Designing a minibinder against Nudix motif 6

A binder for nucleoside diphosphate-linked moiety X motif 6 (NUDT6) faces a mixed chemical problem: the site offers backbone groups that need hydrogen-bond partners, hydrophobic side chains to bury, and clusters of charge. All structures and changes in binding described here come from computation, not measurement.

Target sequence: MWKFPGGLSEPGEDIGETAVREVFEETGIKSEFMSLLSIRQQHTNPGAFGKSDMYIICRLKPHSFTINFCQHECLRCEWMDLNDLVKTENTTPITSRVARLLLYGYREGFDKIDFTVEELPAIYTGLFYKLYHKELPDNYRTKTGMD

Starting binder, 93 residues: PPPRVLIVPYPDGDDDAGFWVRSVRRAARRKNPELAARLDAVLERLAGASSAEKERAMRREIRRYAREQGDRNGDIVYFFDPRIFVIAVALER

The predicted pose of the binder on its target:
């Protein structure tokens, strides 16, 4: 069954940093964070001790393409044609939905699916936070453009 | 030309618990080798068990380990009883 790579975010780690790190650790592929695509919220079933998990789906742009197989996990990864991934029955519902979302973005423009990151100053001096949102059109980016 | 995406084959079964199990095991290996050895022992005892059974056993072992270490502020519990996972979609083009 096919799934995207990923893993647990660490305290203080941005979601994009987690995505880039996990891809490199599992596959040797170097990449750059592009956007947040979607969020899956999962409340644990009664047998899983009542814990809730959030799965943050991130789009990356690869900068290398030679897979360096993960020796510790014995996983084999590969580059799969996106059309084949969309068509296959050998996926989970989340993987299937995300594959279709990717195909839509590829065909119609990634700006239709991307939530890009913006770093903004926090109320505390010298602290910042990250906002993931739809990119504004040019005429909404500054107060002058909104006239 | 059609775009390609980086993908990993997972065994059949309870795939969400399988992702949890692998992700937490890898994080432990990176951050806490002692806990990682304990989790590996749990998974060895449960060879052939479902991913859901493995997840439950790992969650119990993490809590036991945290209590032994006196991790009352939740640095270990937060890390190994996590709320945030990331799924990484590397699209070739």
């Amino acid at each position: 069954m096919w799934k995207f790579p990923g893993g647990l975010s660490e305290p203080g780690e941005d979601i994009g940093e987690t995505a880039v790190r996990e891809v490199f650790e599992e596959t040797g592929i170097k990449s750059e964070f592009m956007s947040l695509l979607s969020i899956r919220q999962q409340h644990t079933n009664p047998g899983a001790f009542g814990k809730s998990d959030m799965y943050i789906i991130c789009r990356l742009k690869p900068h290398s393409f030679t897979i360096n197989f993960c020796q510790h996990e014995c996983l084999r990864c590969e580059w799969m044609d996106l059309n084949d991934l969309v068509k296959t029955e050998n996926t989970t519902p989340i993987t299937s939905r995300v594959a279709r979302l990717l195909l839509y973005g590829y065909r119609e423009g990634f700006d239709k699916i991307d939530f890009t990151v913006e770093e903004l100053p926090a109320i505390y001096t010298g602290l910042f936070y990250k906002l993931y949102h739809k990119e504004l059109p040019d005429n909404y980016r500054t107060k002058t453009g909104m006239d | 030309p059609p775009p390609r995406v980086l993908i990993v084959p997972y065994p059949d079964g309870d795939d969400d618990a399988g992702f949890w199990v692998r992700s937490v095991r890898r994080a432990a290996r990176r951050k806490n080798p002692e806990l990682a050895a304990r989790l590996d022992a749990v998974l060895e005892r449960l060879a052939g068990a479902s991913s859901a059974e493995k997840e439950r056993a790992m969650r119990r072992e993490i809590r036991r380990y945290a209590r032994e270490q006196g991790d009352r502020n939740g640095d270990i519990v937060y890390f190994f009883d996590p709320r945030i996972f990331v799924i990484a979609v590397a699209l070739e083009r």

The binder pairs two strands with the target's backbone and lays its first helix beside a group of target glutamates. Each variant is compared with its parent, the best design so far. Substitutions are always in the binder.

The first variant is P1L/V86M. Binder P1 makes a backbone hydrogen bond to target Y106, and V86, in the second strand, packs against target I15, T18, A19 and C58. The pair is expected to reduce affinity and is dropped. L1 keeps the bond, while M86 trades target C58 for I56. A flexible methionine may suit this spot less than a compact valine, though neither substitution is tested alone.

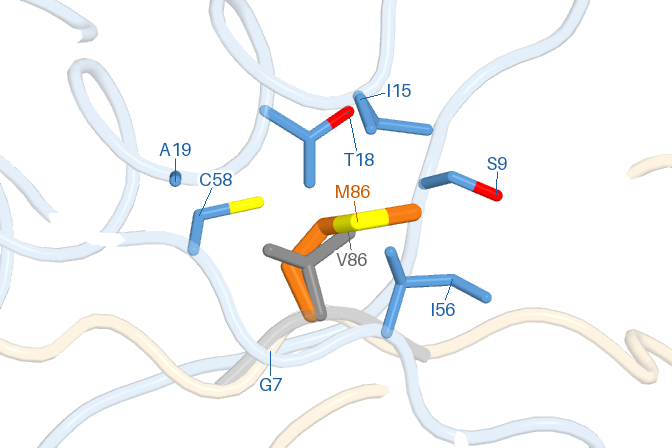
V86M beside target I15, T18, A19, I56 and C58, with the old side chain gray, the new one orange and the target's residues blue. Here and below, any dashes link polar atoms that lie close in one sampled model; the text counts only contacts that most of the models share.

Next comes D16S/R30H/F85M/A88K. Binder D16 forms a salt bridge with target R40, and R30 with target E10 and E25; F85 rests on target L8, D53 and Y55, and A88 on target A19. This set is predicted to destabilize the complex severely and is discarded. No reliable binding arrangement emerges, so contacts cannot explain it. Removing charged partners and crowding lysine into an alanine's space are both plausible causes.

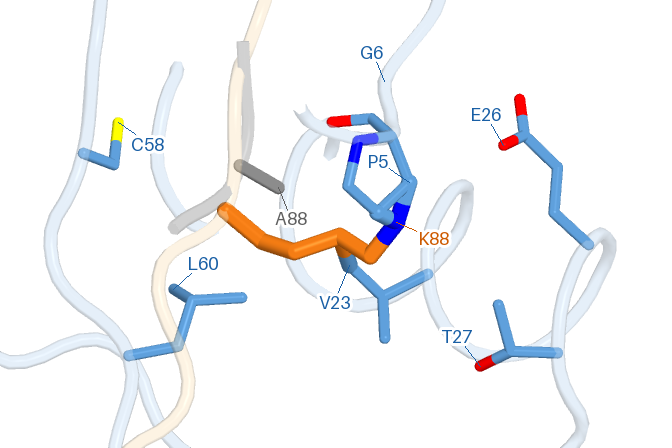
A88K near target P5, V23, E26, T27 and L60.

V5F/P82N changes a first-strand valine touching target F4 and a loop proline touching target L8. Affinity is expected to fall, so the parent stays. F5 reaches target L82, L85 and L102 as well, and N82 exchanges its packing for a hydrogen bond to the backbone of target S9. Binder V8 also shifts off target P5 and L75, suggesting that the larger ring may displace the strand.

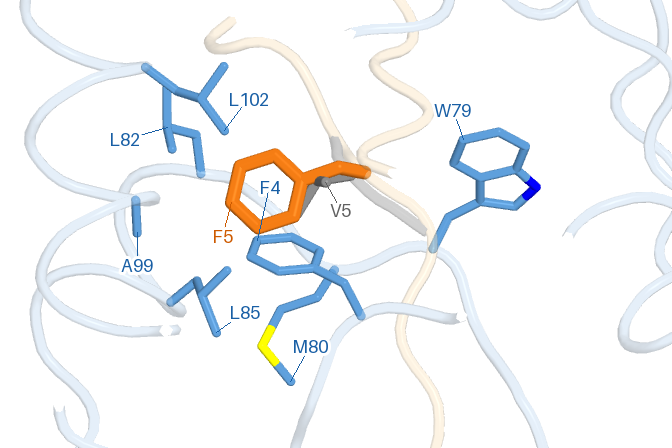
V5F among target F4, L82, L85 and L102.

In I7V/I84Q, binder I7 starts against target W2, K3, F4, M80 and L85, and I84 against target S9 and M54. The variant is expected to enhance affinity and becomes the parent. V7 keeps its hydrophobic neighbors, swapping target K3 for E78. Q84 leaves target M54 but adds a hydrogen bond to target S9. An amide may suit that polar neighbor better, although either substitution could be responsible.

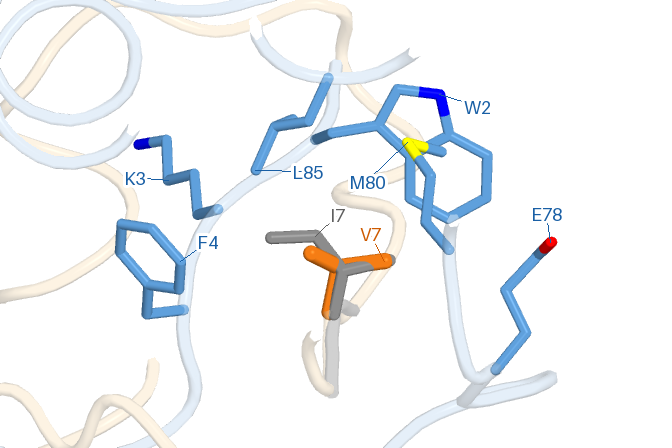
I7V with target W2, F4, E78, M80 and L85.

L6W/Y10L alters binder L6, nestled among target T27, I29, I67 and W79, and Y10, which lies on target K3. A large predicted destabilization rules it out. W6 gains target P5, V23 and L60 but loses T27 and I67, while L10 adds target M1. Binder V7 also leaves target F4, so the indole may fit only by disturbing the strand.

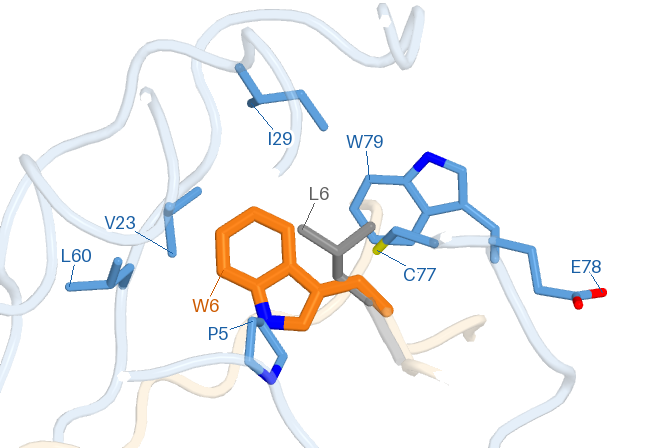
L6W beside target P5, V23, I29, L60 and W79.

L6P replaces the same leucine, in the same pocket, on its own. Expected affinity drops sharply, and leucine is kept. P6 retains only target I29 and W79. Proline is shorter, lacks a backbone NH and fits poorly in strands, so it probably compromises both pocket filling and strand geometry.

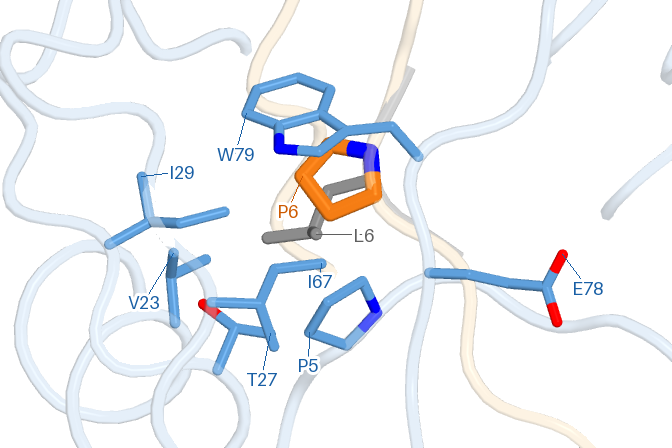
L6P with target T27, I29, I67 and W79.

R93D changes the binder's C-terminal arginine, which only grazes target Y106 and F110. It is predicted to stabilize the complex and is carried forward. D93 settles against both rings, although binder K31 loses its salt bridge to target E10. The shorter side chain may be easier to accommodate, but the contacts do not explain why an acid is favored.

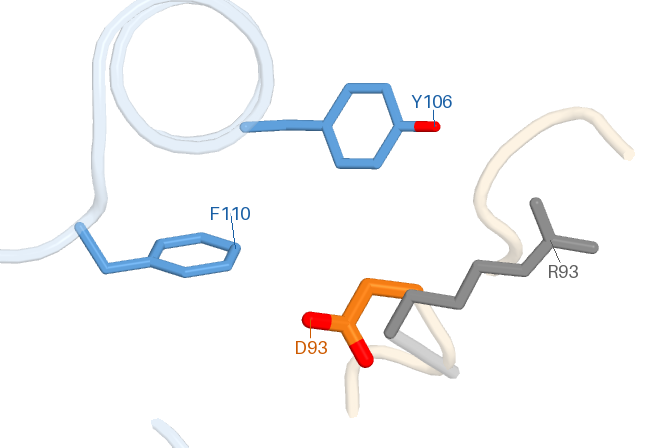
R93D next to target Y106 and F110.

The next variant is V8A/Q84L/A88G/E92R. In the parent, V8 touches target P5 and L75, Q84 hydrogen-bonds to target S9, A88 meets target A19, and E92 lies on target F65. Together the substitutions are expected to reduce affinity greatly, and none is kept. A8 moves to target C74 and C77, L84 exchanges its side-chain bond for packing on target M54 and I56, G88 loses target A19, and R92 adds target W79. Trimming two strand residues may leave cavities, and glycine also loosens the backbone.

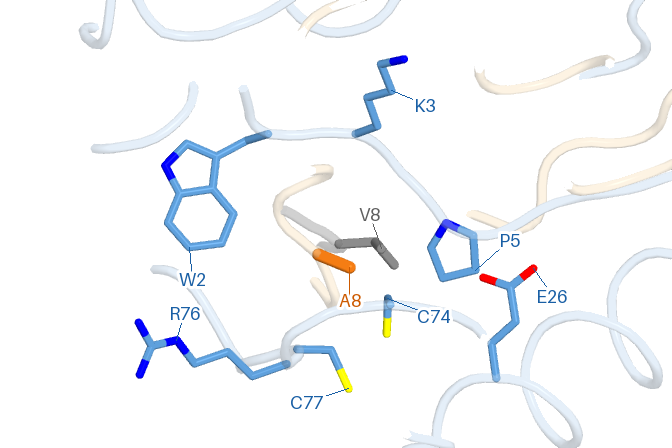
V8A near target K3, P5, C74 and C77.

V8M/P9V/A52E/Y78R starts from that same V8, with binder P9 on target W2 and R76, A52 without a lasting contact, and Y78 along target L8 to P11. The combination is expected to enhance affinity and becomes the parent. M8 spans target P5, T27, C74 and C77, and V9 forms backbone hydrogen bonds with target L75 and R76. E52 brushes target P46, while R78 has no steady partner. Valine supplies the NH that proline lacks, so extended strand pairing and a fuller pocket may share the credit.

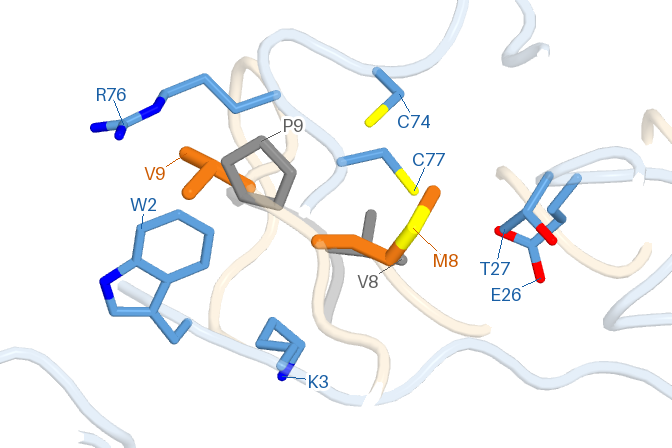
V8M and P9V with target W2, T27, C74, R76 and C77.

K31R/P82Q changes a helix lysine salt-bridged to target E10 and the proline on target L8. The prediction is a more stable complex, and both substitutions are adopted. R31 keeps the bridge and also packs against target E10. Q82 bonds to the backbone of target S9, as N82 does, but keeps touching target L8. Its extra length may allow both, though R31 could equally explain the gain. Binder Q84 loses its bonds to target S9.

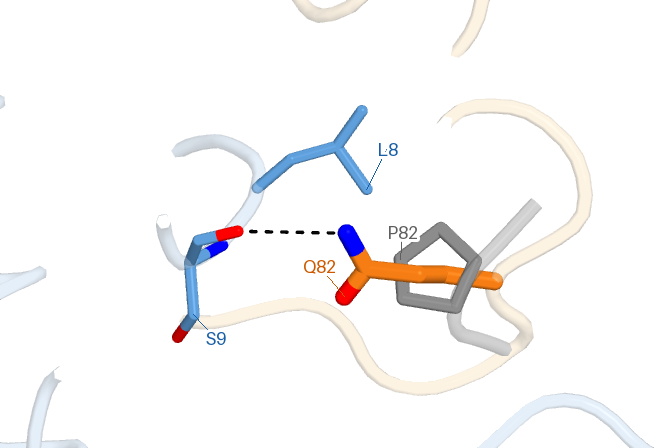
P82Q beside target L8 and S9.

In R26A/I87M, the original R26 bridges target E22, E26 and E73 and bonds to the backbone of target G6, while I87 packs on target F4, Y55 and I57. This variant is predicted to destabilize the complex strongly and is rejected. A26 holds no lasting contact, and M87 trades target Y55 for I94. Leaving the acidic cluster without this arginine is a likely cost.

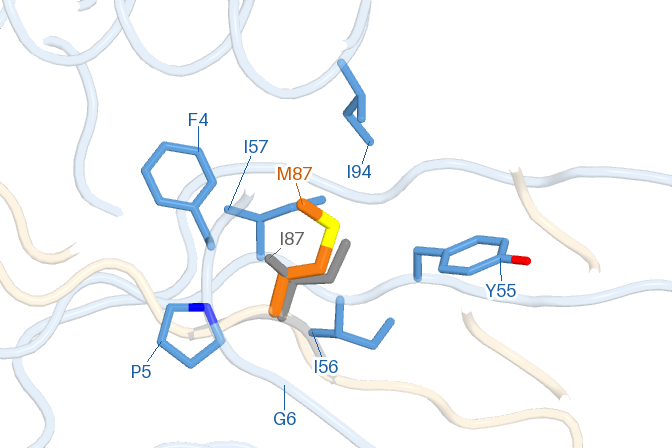
I87M among target F4, Y55, I57 and I94.

R26I/L91I replaces that arginine again, along with a leucine resting on target F110. A large loss of affinity is expected, so the parent stands. I26 merely touches target E73, while I91 adds target R59 and L102. Like alanine, isoleucine offers neither charge nor side-chain hydrogen bonds, which points to position 26 without isolating it.

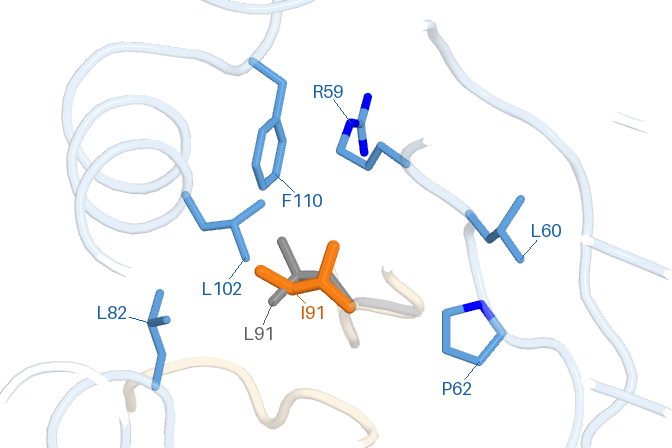
L91I with target R59, L102 and F110.

S23D/R29K/E52D/E92R involves binder S23 on target G7, R29 bridging target E73, E52 on target P46 and E92 on target F65. The complex is predicted to be much less stable, and the set is dropped. D23 adds target L8 but brings negative charge near target E26. K29 and D52 lose their partners, and R92 again reaches target W79. Repulsion and a broken salt bridge probably both contribute.

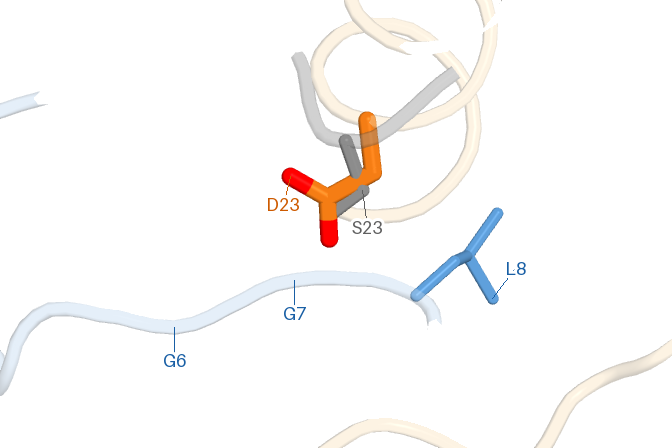
S23D beside target G6, G7 and L8.

F19D/E52R/F79L/V89R changes binder F19 on target G6 and Y55, E52 on target P46, F79 on target L8, E10 and P11, and V89 on target F4 and L102. It is expected to reduce affinity steeply and is not kept. D19 gains a salt bridge to target K3, but R52 has no steady contact, and L79 and R89 only skim the surface. R89 also loses the backbone bonds to target C58 and L60, suggesting that a long cation cannot occupy this hydrophobic strand position.

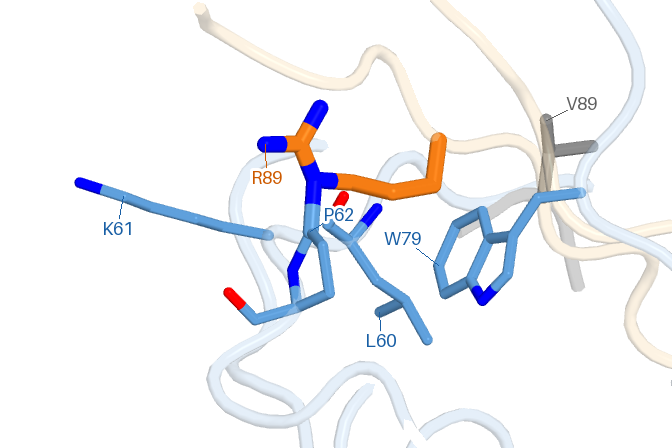
V89R near target L60, K61, P62 and W79, with the old binder laid onto the new pose.

L6W/I87Y revisits the leucine among target T27, I29, I67, C77 and W79, and the isoleucine on target F4, Y55 and I57. Predicted stability falls, leaving the parent in place. Y87 keeps its neighbors and adds target I94. W6 again leaves target T27 and I67, and binder V7 again loses target F4, which strengthens the suspicion that tryptophan distorts the strand.

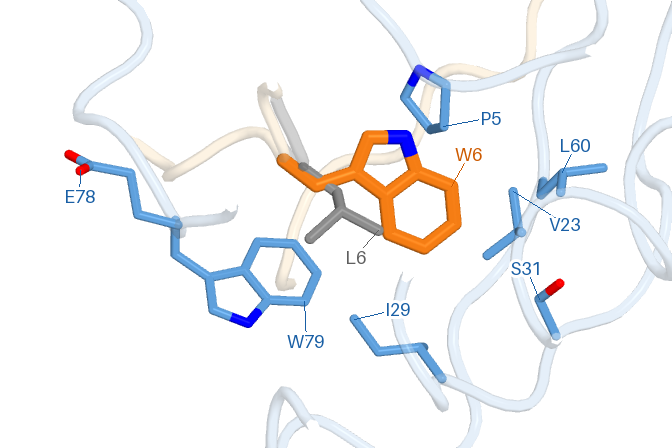
L6W with target P5, V23, I29, L60 and W79.

M8A shortens the methionine spanning target P5, T27, C74 and C77. This single substitution is expected to reduce affinity, so methionine stays. A8 keeps its backbone bond to target K3 but packs only on target C77, and binder P11 leaves target E73 and C74. The long side chain apparently helps by filling this pocket.

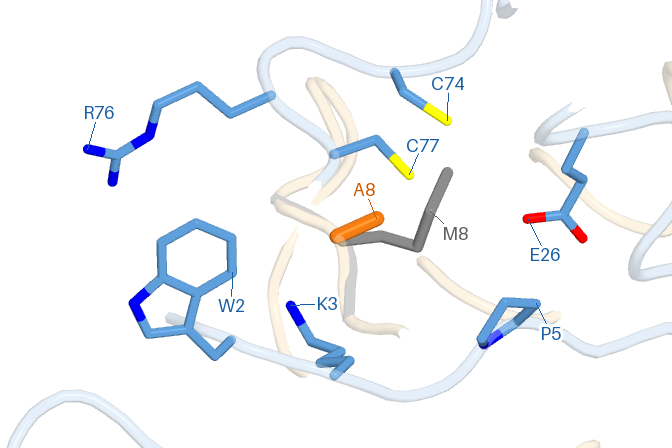
M8A near target K3, P5, C74 and C77.

D14R/V89I changes a loop aspartate on target M1 and K3, and the valine on target F4 and L102. The pair is predicted to destabilize the complex greatly and is discarded. R14 keeps a backbone bond to target K3 but stops packing against it, and I89 adds target I57. Repulsion from the lysine or crowding at position 89 could be responsible, but the contacts show little to match so large a loss.

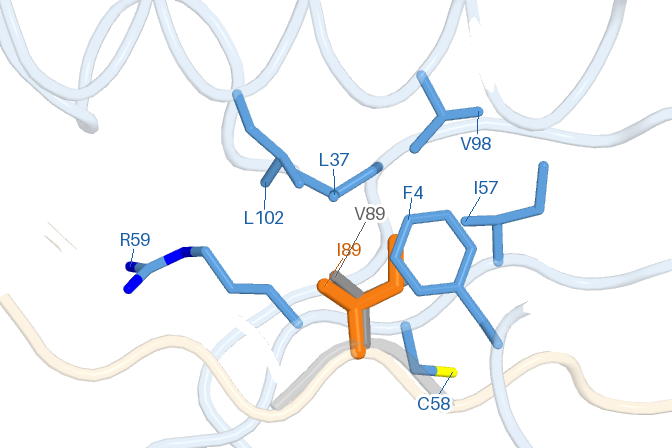
V89I among target F4, I57, C58 and L102.

The best design carries I7V/V8M/P9V/K31R/A52E/Y78R/P82Q/I84Q/R93D. Its interface is confidently modelled, and it is expected to have much higher affinity than the starting binder.

Final sequence: PPPRVLVMVYPDGDDDAGFWVRSVRRAARRRNPELAARLDAVLERLAGASSEEKERAMRREIRRYAREQGDRNGDIVRFFDQRQFVIAVALED

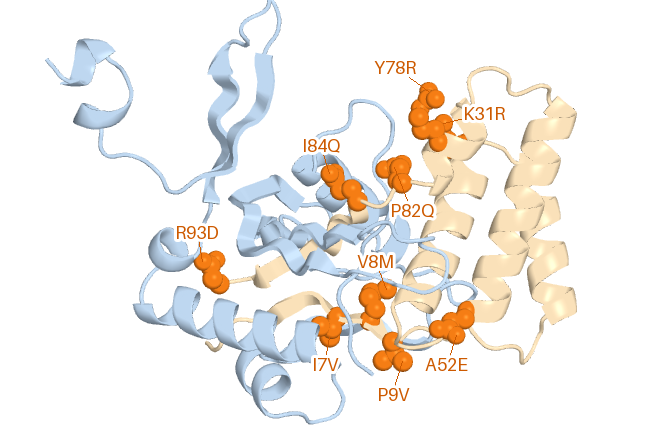
The whole final complex, with the target pale blue, the binder pale orange and side chains that differ from the start as orange spheres.

For this target, the predictions favor two well-paired strands, at binder positions 5 to 9 and 85 to 91, with closely fitted hydrophobic side chains. Single substitutions support leucine over proline at 6, methionine over alanine at 8, and aspartate over arginine at 93. Grouped substitutions suggest, less firmly, valine at 5, 7, 9, 86 and 89, phenylalanine at 85, isoleucine at 87 and alanine at 88. Around the strands, they favor arginines at 26, 29, 30 and 31 facing the target's glutamates, glutamine at 82 near target S9, and aspartates at 14 and 16 near target K3 and R40. They argue against proline or glycine within the strands, large aromatics at 5 and 6, positive charge at 88 or 89, and an acid at 23, even when such a substitution brings new contacts.